# A nanobody against a plant beta-1,3-N-acetylglucosaminyltransferase family protein

A phenylalanine in a loop is the landmark of this binding site, which also takes in neighboring strands and a stretch rich in charged residues. The target is a beta-1,3-N-acetylglucosaminyltransferase family protein from the Asteraceae, and the binder is a nanobody (VHH) of 120 residues. All structures and outcomes here are computed predictions about the interface, untested by experiment.

Target sequence: MATMASCNSSLLAILLFNLLFQGFCQCELKDITIGTERTPAQIEGKQEWNVSFINTCKCPQQALTVSCDGFQSVEKVNPDIFARVGNNCTVNGGRPIAPFATVQFLYAWDPPFIFVPISSHVDCGGAFK

Starting nanobody: EVQLVESGGGLVQPGGSLTLSCAASGSGGRLPVDAWYRQAPGKKRELVAGISARDNIFYMDSVKGRFTISRDNAKNSVYLQMNSLRAEDTAVYYCAALIFDYEGRLKTYWGQGTLVTVSS

A model of the two together, with the target as the first chain:
């Protein structure tokens, strides 16, 4: 019986136990994968970028926040998809991103920004162990 | 450039089984996600099952316990074992791969689809 199904910020002993029996903990913030693609367009002399966020976790992730220090864009970004909240940026308005779903937006700036996941809330419905 | 080649579709009776295969060829870039989608006539395409590079696995509710996704990284292949098939599983099944190309772009590649018909 595997009562060690919890994969939160667990104690070292719990982490080692999971590695021995079930492998690495599933469904974490790092399962948000981010890609950035150069498009053929320029907006007001700035390169346009297509940013994609993919939730590669089997559970929804919501309240996704990424670092966006100094983020600027000459192309308007839909705030329902990507917007500053305090010192960071909220993705998808904080709404759940379903398993294996993608959220995308375009912005224009040089040089491109690097977005780093800061926090999210993973909701596996209480059945995850 | 990546190509996905699907196989294993066909006509099967209710309660039967099929194994779908998807072989990837082309560059050996990193594959963050492999997935199976399906599209029934008149319906939107829906995610059936997915497997991530970290071995996170997802199934849509209606196929849990009946379908199994697996991956063989040595063969660059992804499989969907479909058991206890029902009429509502009738659809064109597509494999999809989300790949970071050499330039760091995230791209989705699709196979041409394989028809699964569940009918008595």
């Amino acid at each position: 019986m595997a009562t060690m199904a919890s994969c939160n910020s667990s104690l070292l002993a719990i982490l080692l136990f999971n590695l021995l029996f079930q492998g690495f903990c599933q469904c974490e913030l790092k399962d948000i994968t981010i890609g950035t693609e150069r498009t053929p367009a320029q907006i007001e002399g700035k390169q346009e970028w297509n940013v994609s966020f993919i939730n590669t976790c089997k559970c929804p992730q919501q309240a996704l926040t990424v670092s966006c220090d100094g983020f600027q864009s000459v192309e308007k970004v839909n705030p329902d998809i990507f917007a500053r909240v305090g010192n960071n940026c909220t993705v998808n308005g904080g709404r759940p991103i379903a398993p294996f779903a993608t959220v995308q937006f375009l912005y224009a700036w040089d040089p491109p920004f690097i977005f780093v996941p800061i926090s999210s809330h993973v909701d596996c419905g209480g059945a995850f162990k | 450039e990546v190509q996905l080649v699907e196989s294993g579709g066909g006509l099967v009776q209710p309660g039967g089984s099929l194994t779908l295969s998807c072989a990837a060829s082309g560059s050996g870039g990193r594959l963050p996600v492999d997935a199976w989608y399906r599209q029934a006539p008149g319906k939107k395409r829906e995610l059936v099952a997915g497997i991530s590079a970290r071995d996170n696995i997802f199934y849509m509710d209606s196929v849990k316990g009946r379908f199994t996704i697996s991956r063989d990284n040595a063969k660059n292949s992804v499989y969907l074992q479909m058991n206890s098939l029902r009429a509502e599983d009738t659809a064109v099944y597509y494999c999809a791969a989300l790949i970071f190309d050499y330039e760091g772009r995230l791209k989705t590649y699709w196979g041409q689809g394989t028809l699964v018909t569940v009918s008595s």

Residues are numbered sequentially along each chain, without an antibody numbering scheme. At the start, binder Val33 in CDR1, Leu47 in the framework and Phe58 in CDR2 gather around the landmark, target Phe100. CDR2 also reaches target Lys30 and Asp31, while CDR3 lies across the strands carrying target Thr33 to Glu37 and Ile54. Each trial makes one swap in the best design so far and is judged against it.

## The charged patch

Trial 1 makes the swap R54Y in CDR2. Binder Arg54 forms a salt bridge with target Asp31, hydrogen-bonds to the backbone of Cys25 and lies against the like-charged Lys30. Predicted affinity falls, and arginine stays. The tyrosine variant cannot be placed reliably on the target, but losing the charge that pairs with Asp31 is a plausible cause.

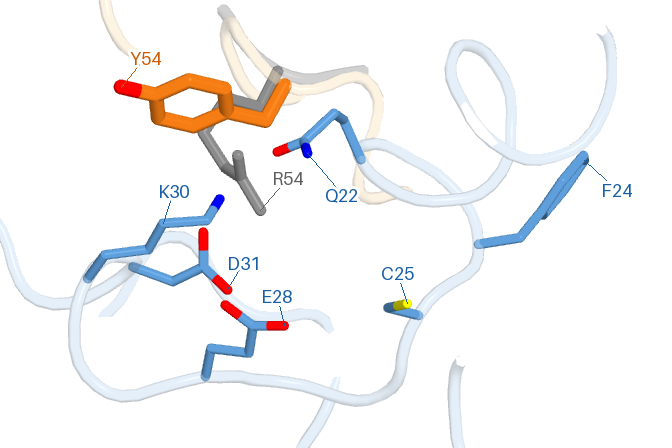
The R54Y swap, with the old side chain in gray, the new one in orange and target residues, including Cys25, Glu28, Lys30 and Asp31, in blue. Throughout, dashed lines are the polar contacts of just the one model drawn; the text goes by what most predictions agree on, which may be fewer bonds.

Trial 2, R54M, replaces the same salt-bridging arginine with a long, flexible, uncharged side chain. The variant ranks worse and is dropped. Its binding geometry is also uncertain, though the two results together suggest that neither bulk nor length substitutes for arginine's charged tip.

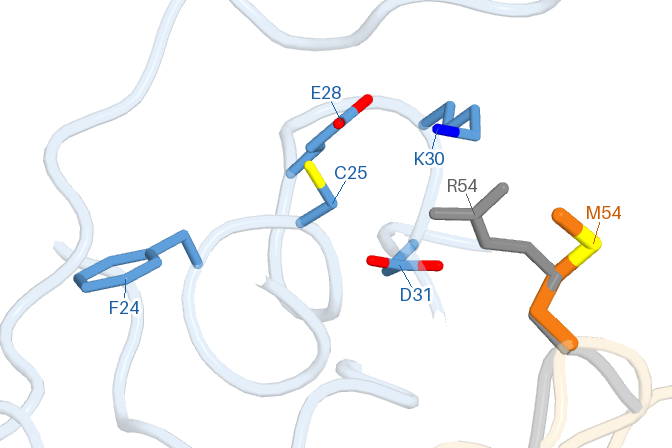
The R54M swap beside target Cys25, Glu28, Lys30 and Asp31.

## CDR3 and the target strands

In trial 3, L106Y puts an aromatic ring where binder Leu106 rests against target Ile54. This design is expected to be a weaker binder, so leucine remains. No dependable model of the complex emerges; a rigid ring may fit the strand surface less well than a branched aliphatic chain.

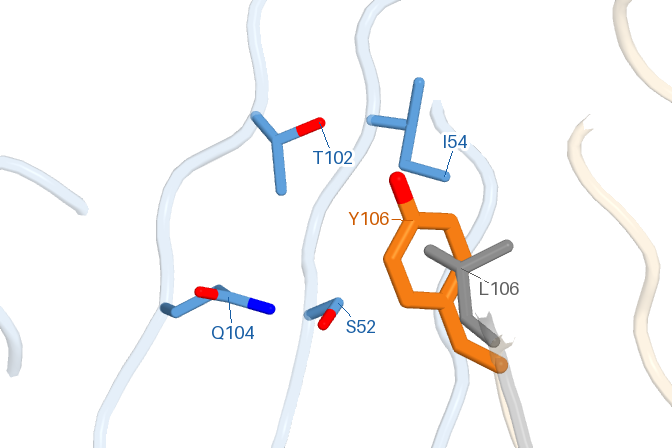
The L106Y swap with target Ser52, Ile54, Thr102 and Gln104.

Binder Leu98 also touches target Ile54, and trial 4, L98I, moves its branch point closer to the backbone. The swap is predicted to be neutral and is not adopted. Isoleucine keeps the contact, so either shape appears to serve. Binder Arg54 loses its hydrogen bond to target Cys25 at no evident cost.

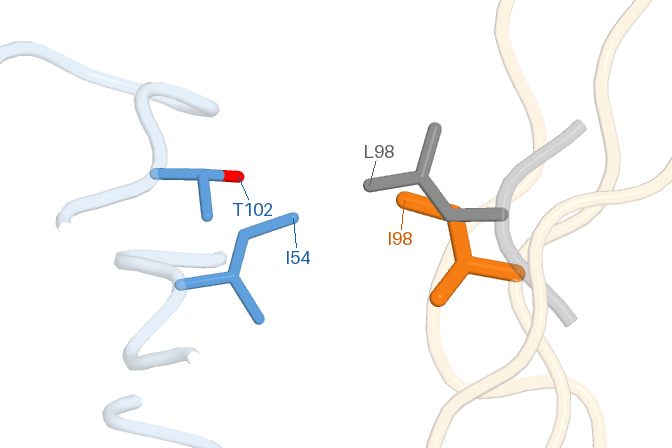
The L98I swap near target Ile54 and Thr102.

Trial 5, R105A, trims binder Arg105, which lies against target Glu37, to a methyl side chain. Predicted affinity rises, and the swap is carried forward. Ala105 still touches Glu37, and its backbone now hydrogen-bonds to that of target Thr36, although the bond from binder Arg54 to target Cys25 is lost. Arg105 makes no salt bridge with Glu37 despite their opposite charges, so removing it probably costs little and lets the loop settle against the strand.

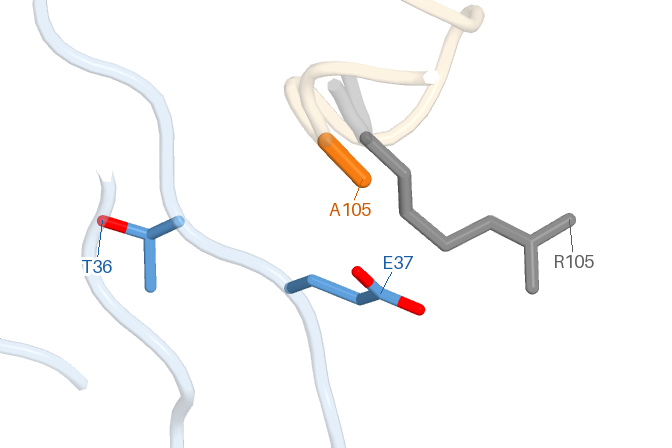
The R105A swap alongside target Thr36 and Glu37.

Trial 6, L106H, offers target Ile54 a small polar ring in place of binder Leu106. The design ranks far worse and is set aside. Its contacts cannot be assigned with confidence, but histidine is plausibly a poor partner for a hydrocarbon side chain that cannot satisfy its ring nitrogens.

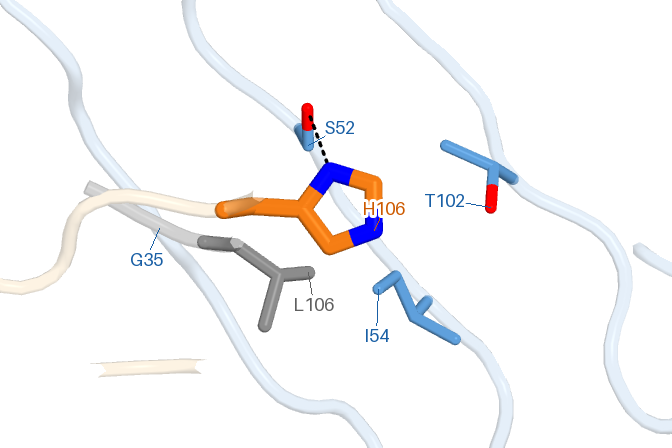
The L106H swap with target Gly35, Ser52, Ile54 and Thr102.

## CDR1, CDR2 and the surroundings of target Phe100

Binder Ser52 in CDR2 only grazes target Thr56 and Phe100. Trial 7, S52V, makes it larger and nonpolar. The swap is predicted to be strongly deleterious, and serine is retained. The variant has no reliable placement, and serine's faint contacts do not explain so large an effect. Valine may crowd the site or disturb the shape of CDR2.

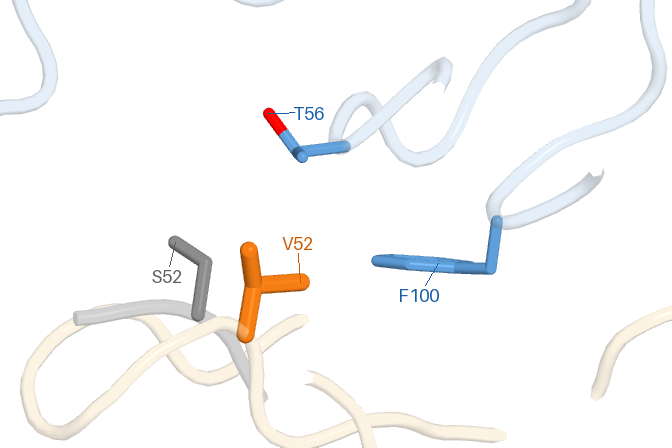
The S52V swap near target Thr56 and Phe100.

Trial 8, P32L, alters a CDR1 proline that has no consistent contact with the target. The variant ranks far better and becomes the best design so far. Leu32 reaches target Thr33, and binder Arg54 gains a salt bridge with target Glu28, while binder Asn56 gives up hydrogen bonds to target Asp31 and the Thr56 backbone. The new packing probably helps, as may freeing the loop from proline's backbone constraint.

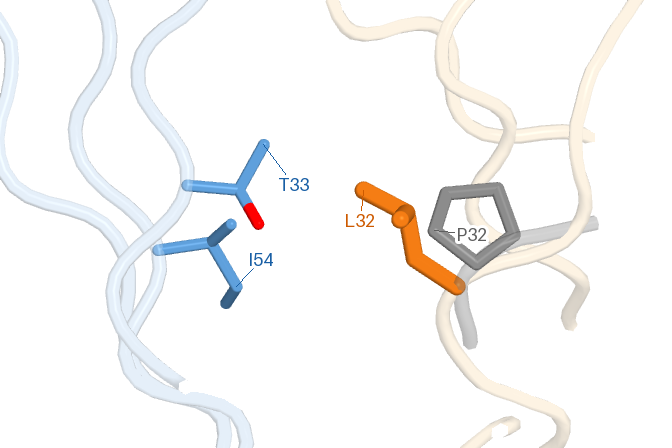
The P32L swap with target Thr33 and Ile54.

Trial 9, N56S, shortens binder Asn56 in CDR2, which now sits against target Gln26 and Cys57. Predicted affinity is about the same, and asparagine stays. Serine hydrogen-bonds to the backbone of target Lys58. Elsewhere, the binder's own Phe100 meets target Ser52, while binder Arg54 loses its salt bridge to Glu28 and its packing against Asp31. These gains and losses may cancel.

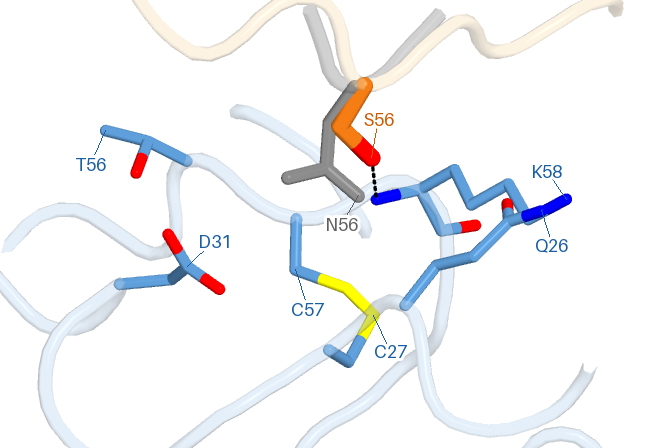
The N56S swap among target Gln26, Asp31, Cys57 and Lys58.

In trial 10, G50F adds a large ring at binder Gly50, a CDR2 residue that just brushes target Phe100. Predicted affinity falls steeply, so the swap is discarded. The ring contacts target Pro99 and Phe100, binder Tyr37 and Leu98 also reach that phenylalanine, and binder Asn56 regains its bond to target Asp31. However, binder Phe58 loses target Phe100, and a backbone hydrogen bond between binder Gly104 and target Thr36 disappears. Glycine probably leaves room for the target's ring, and filling that room shifts the interface.

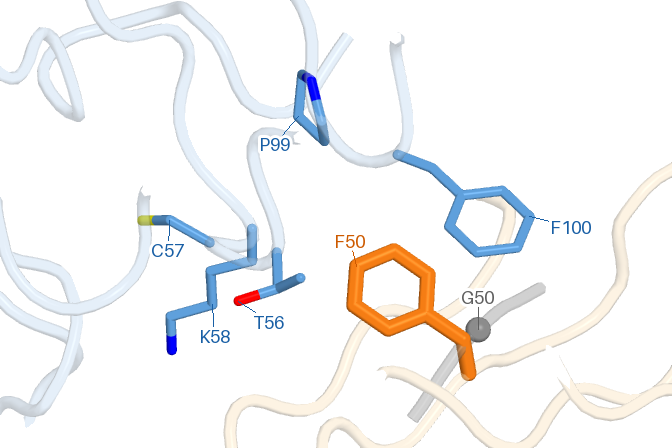
The G50F swap facing target Thr56, Pro99 and Phe100.

## The surface around target Ile54

Binder Leu106 now covers target Gly35, Ser52 and Ile54. Trial 11, L106G, removes its side chain altogether. The result is expected to be a much weaker binder and is not kept. No trustworthy arrangement of the complex is found, but glycine presumably both forfeits the hydrophobic packing and loosens CDR3.

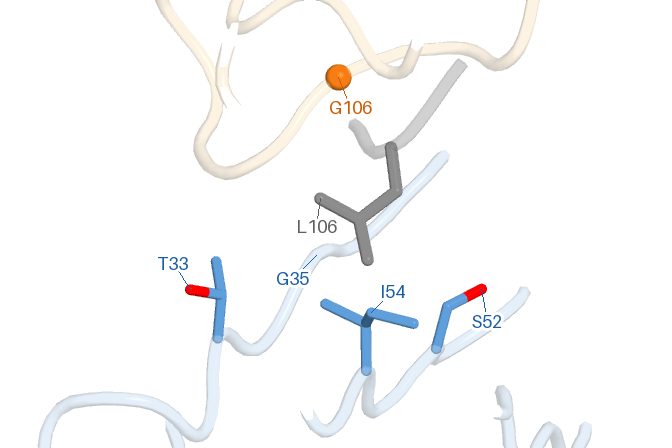
The L106G variant laid onto the earlier design's pose, with target Thr33, Gly35, Ser52 and Ile54.

Trial 12, L106I, presents the same target residues with an isomer of leucine. This swap is predicted to be beneficial and joins R105A and P32L. Ile106 keeps target Gly35 and Ile54 and trades Ser52 for Thr33. Because size and hydrophobicity hardly change, the gain probably comes from shape, perhaps helped by isoleucine's preference for an extended backbone.

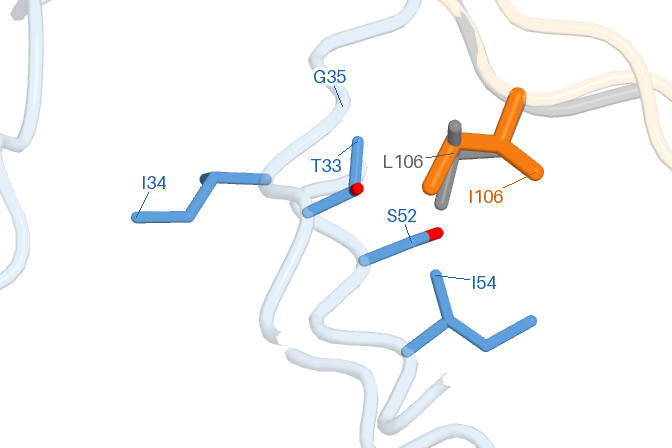
The L106I swap over target Thr33, Gly35, Ser52 and Ile54.

## The target loops and adjoining strands

In the best design so far, binder Asn56 touches target Gln26 and Cys57 and hydrogen-bonds to the Gln26 backbone. Trial 13, N56D, gives it a negative charge. The variant ranks about the same and is not taken up. Asp56 lies against target Lys58 without forming a salt bridge. Binder Ile106 gains target Ser52, binder Val33 loses target Thr56, and binder Arg54 eases away from target Lys30 and Asp31. The added charge seems to bring no net advantage.

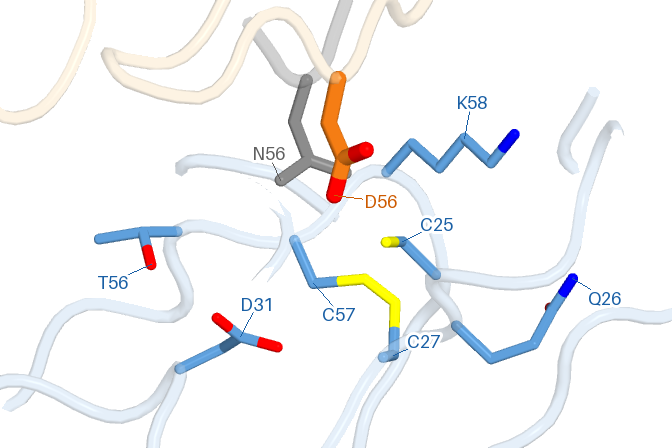
The N56D swap among target Gln26, Asp31, Cys57 and Lys58.

Trial 14 applies G50F with Ile106 in place, the glycine again in only glancing contact with target Phe100. The design ranks far worse, and glycine stays. Phe50 meets target Thr56, Pro99 and Phe100, and binder Tyr37 and Leu98 again reach target Phe100 as binder Phe58 loses it. Binder Asn56 also loses its bond to target Gln26. The repeated displacement of Phe58 supports the idea that the new ring intrudes on an existing fit.

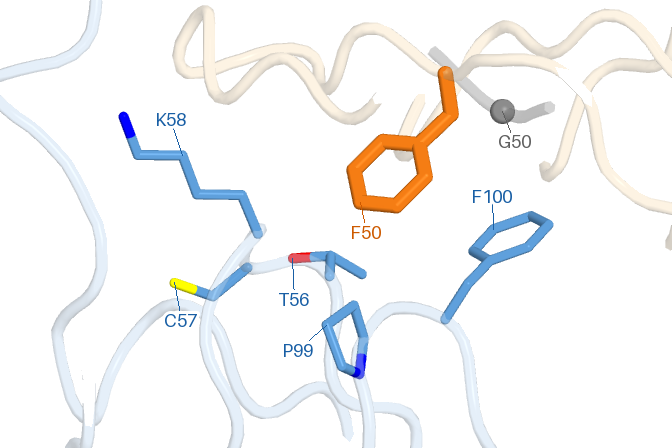
The G50F swap with target Thr56, Lys58, Pro99 and Phe100.

Trial 15, F58Y, adds a hydroxyl to binder Phe58, whose ring leans on target Pro99 and Phe100. Predicted affinity holds steady, and phenylalanine is retained. Tyrosine makes the same contacts, which suggests that the ring does the work and the hydroxyl is merely tolerated.

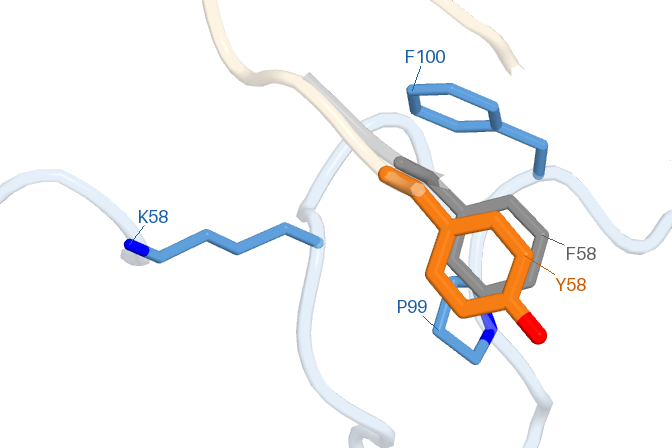
The F58Y swap beside target Lys58, Pro99 and Phe100.

Trial 16, I106F, enlarges the CDR3 side chain that covers target Thr33, Gly35 and Ile54. The swap is predicted to be strongly deleterious, so isoleucine remains. Phenylalanine keeps those contacts and adds target Ile34 and Ser52, so lost contact does not explain the result. As with tyrosine and histidine, a flat ring may be unable to nestle against these strands without strain.

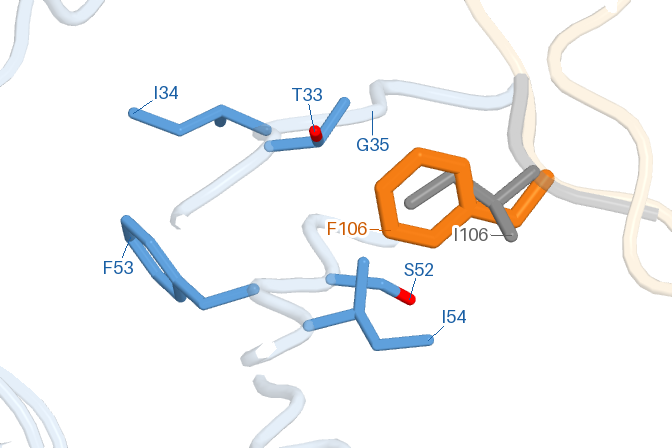
The I106F swap over target Thr33, Ile34, Gly35, Ser52 and Ile54.

Trial 17 makes N56S in the Ile106 background, where binder Asn56 bonds to the backbone of target Gln26 and touches Cys57. The effect is predicted to be neutral, and the swap is left out. Serine again bonds to the backbone of target Lys58, while binder Ile106 picks up target Ser52. One hydrogen bond apparently stands in for the other.

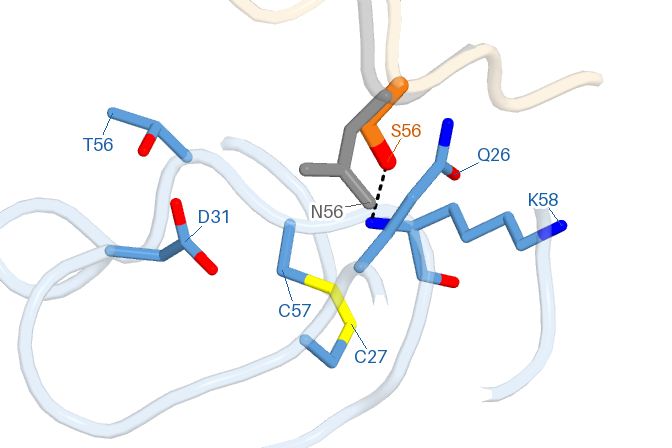
The N56S swap with target Gln26, Thr56, Cys57 and Lys58.

## The whole interface

The best design overall is P32L+R105A+L106I. It ranks far better than the start, and its interface is predicted with confidence.

Final nanobody: EVQLVESGGGLVQPGGSLTLSCAASGSGGRLLVDAWYRQAPGKKRELVAGISARDNIFYMDSVKGRFTISRDNAKNSVYLQMNSLRAEDTAVYYCAALIFDYEGAIKTYWGQGTLVTVSS

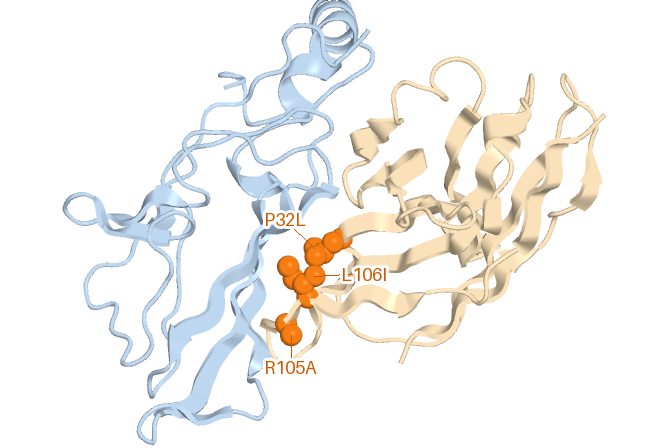
The final complex, with the target in pale blue, the binder in pale orange and the side chains that differ from the start as orange spheres.

Along the target's strands, the predictions favor medium-sized aliphatic side chains on the binder: leucine at 32 against target Thr33, leucine or isoleucine at 98 against Ile54, and isoleucine at 106 across Thr33, Gly35 and Ile54. They prefer alanine to arginine at 105, in a stretch where binder Gly104 pairs with the backbone of target Thr36 and binder Lys107 forms a salt bridge with target Glu37.

Around target Phe100, they favor an aromatic ring at binder position 58, with Gly50 and Ser52 left small. Binder Val33 and Leu47 complete this cluster but are not varied. At the charged patch they favor binder Arg54, paired with target Glu28 and Asp31, whereas position 56 accepts asparagine, serine or aspartate about equally.

The predictions argue against rings or glycine at binder position 106, uncharged tyrosine or methionine at 54, and added bulk at 50 or 52. On this target, how well a side chain fits appears to matter more than how much surface it touches.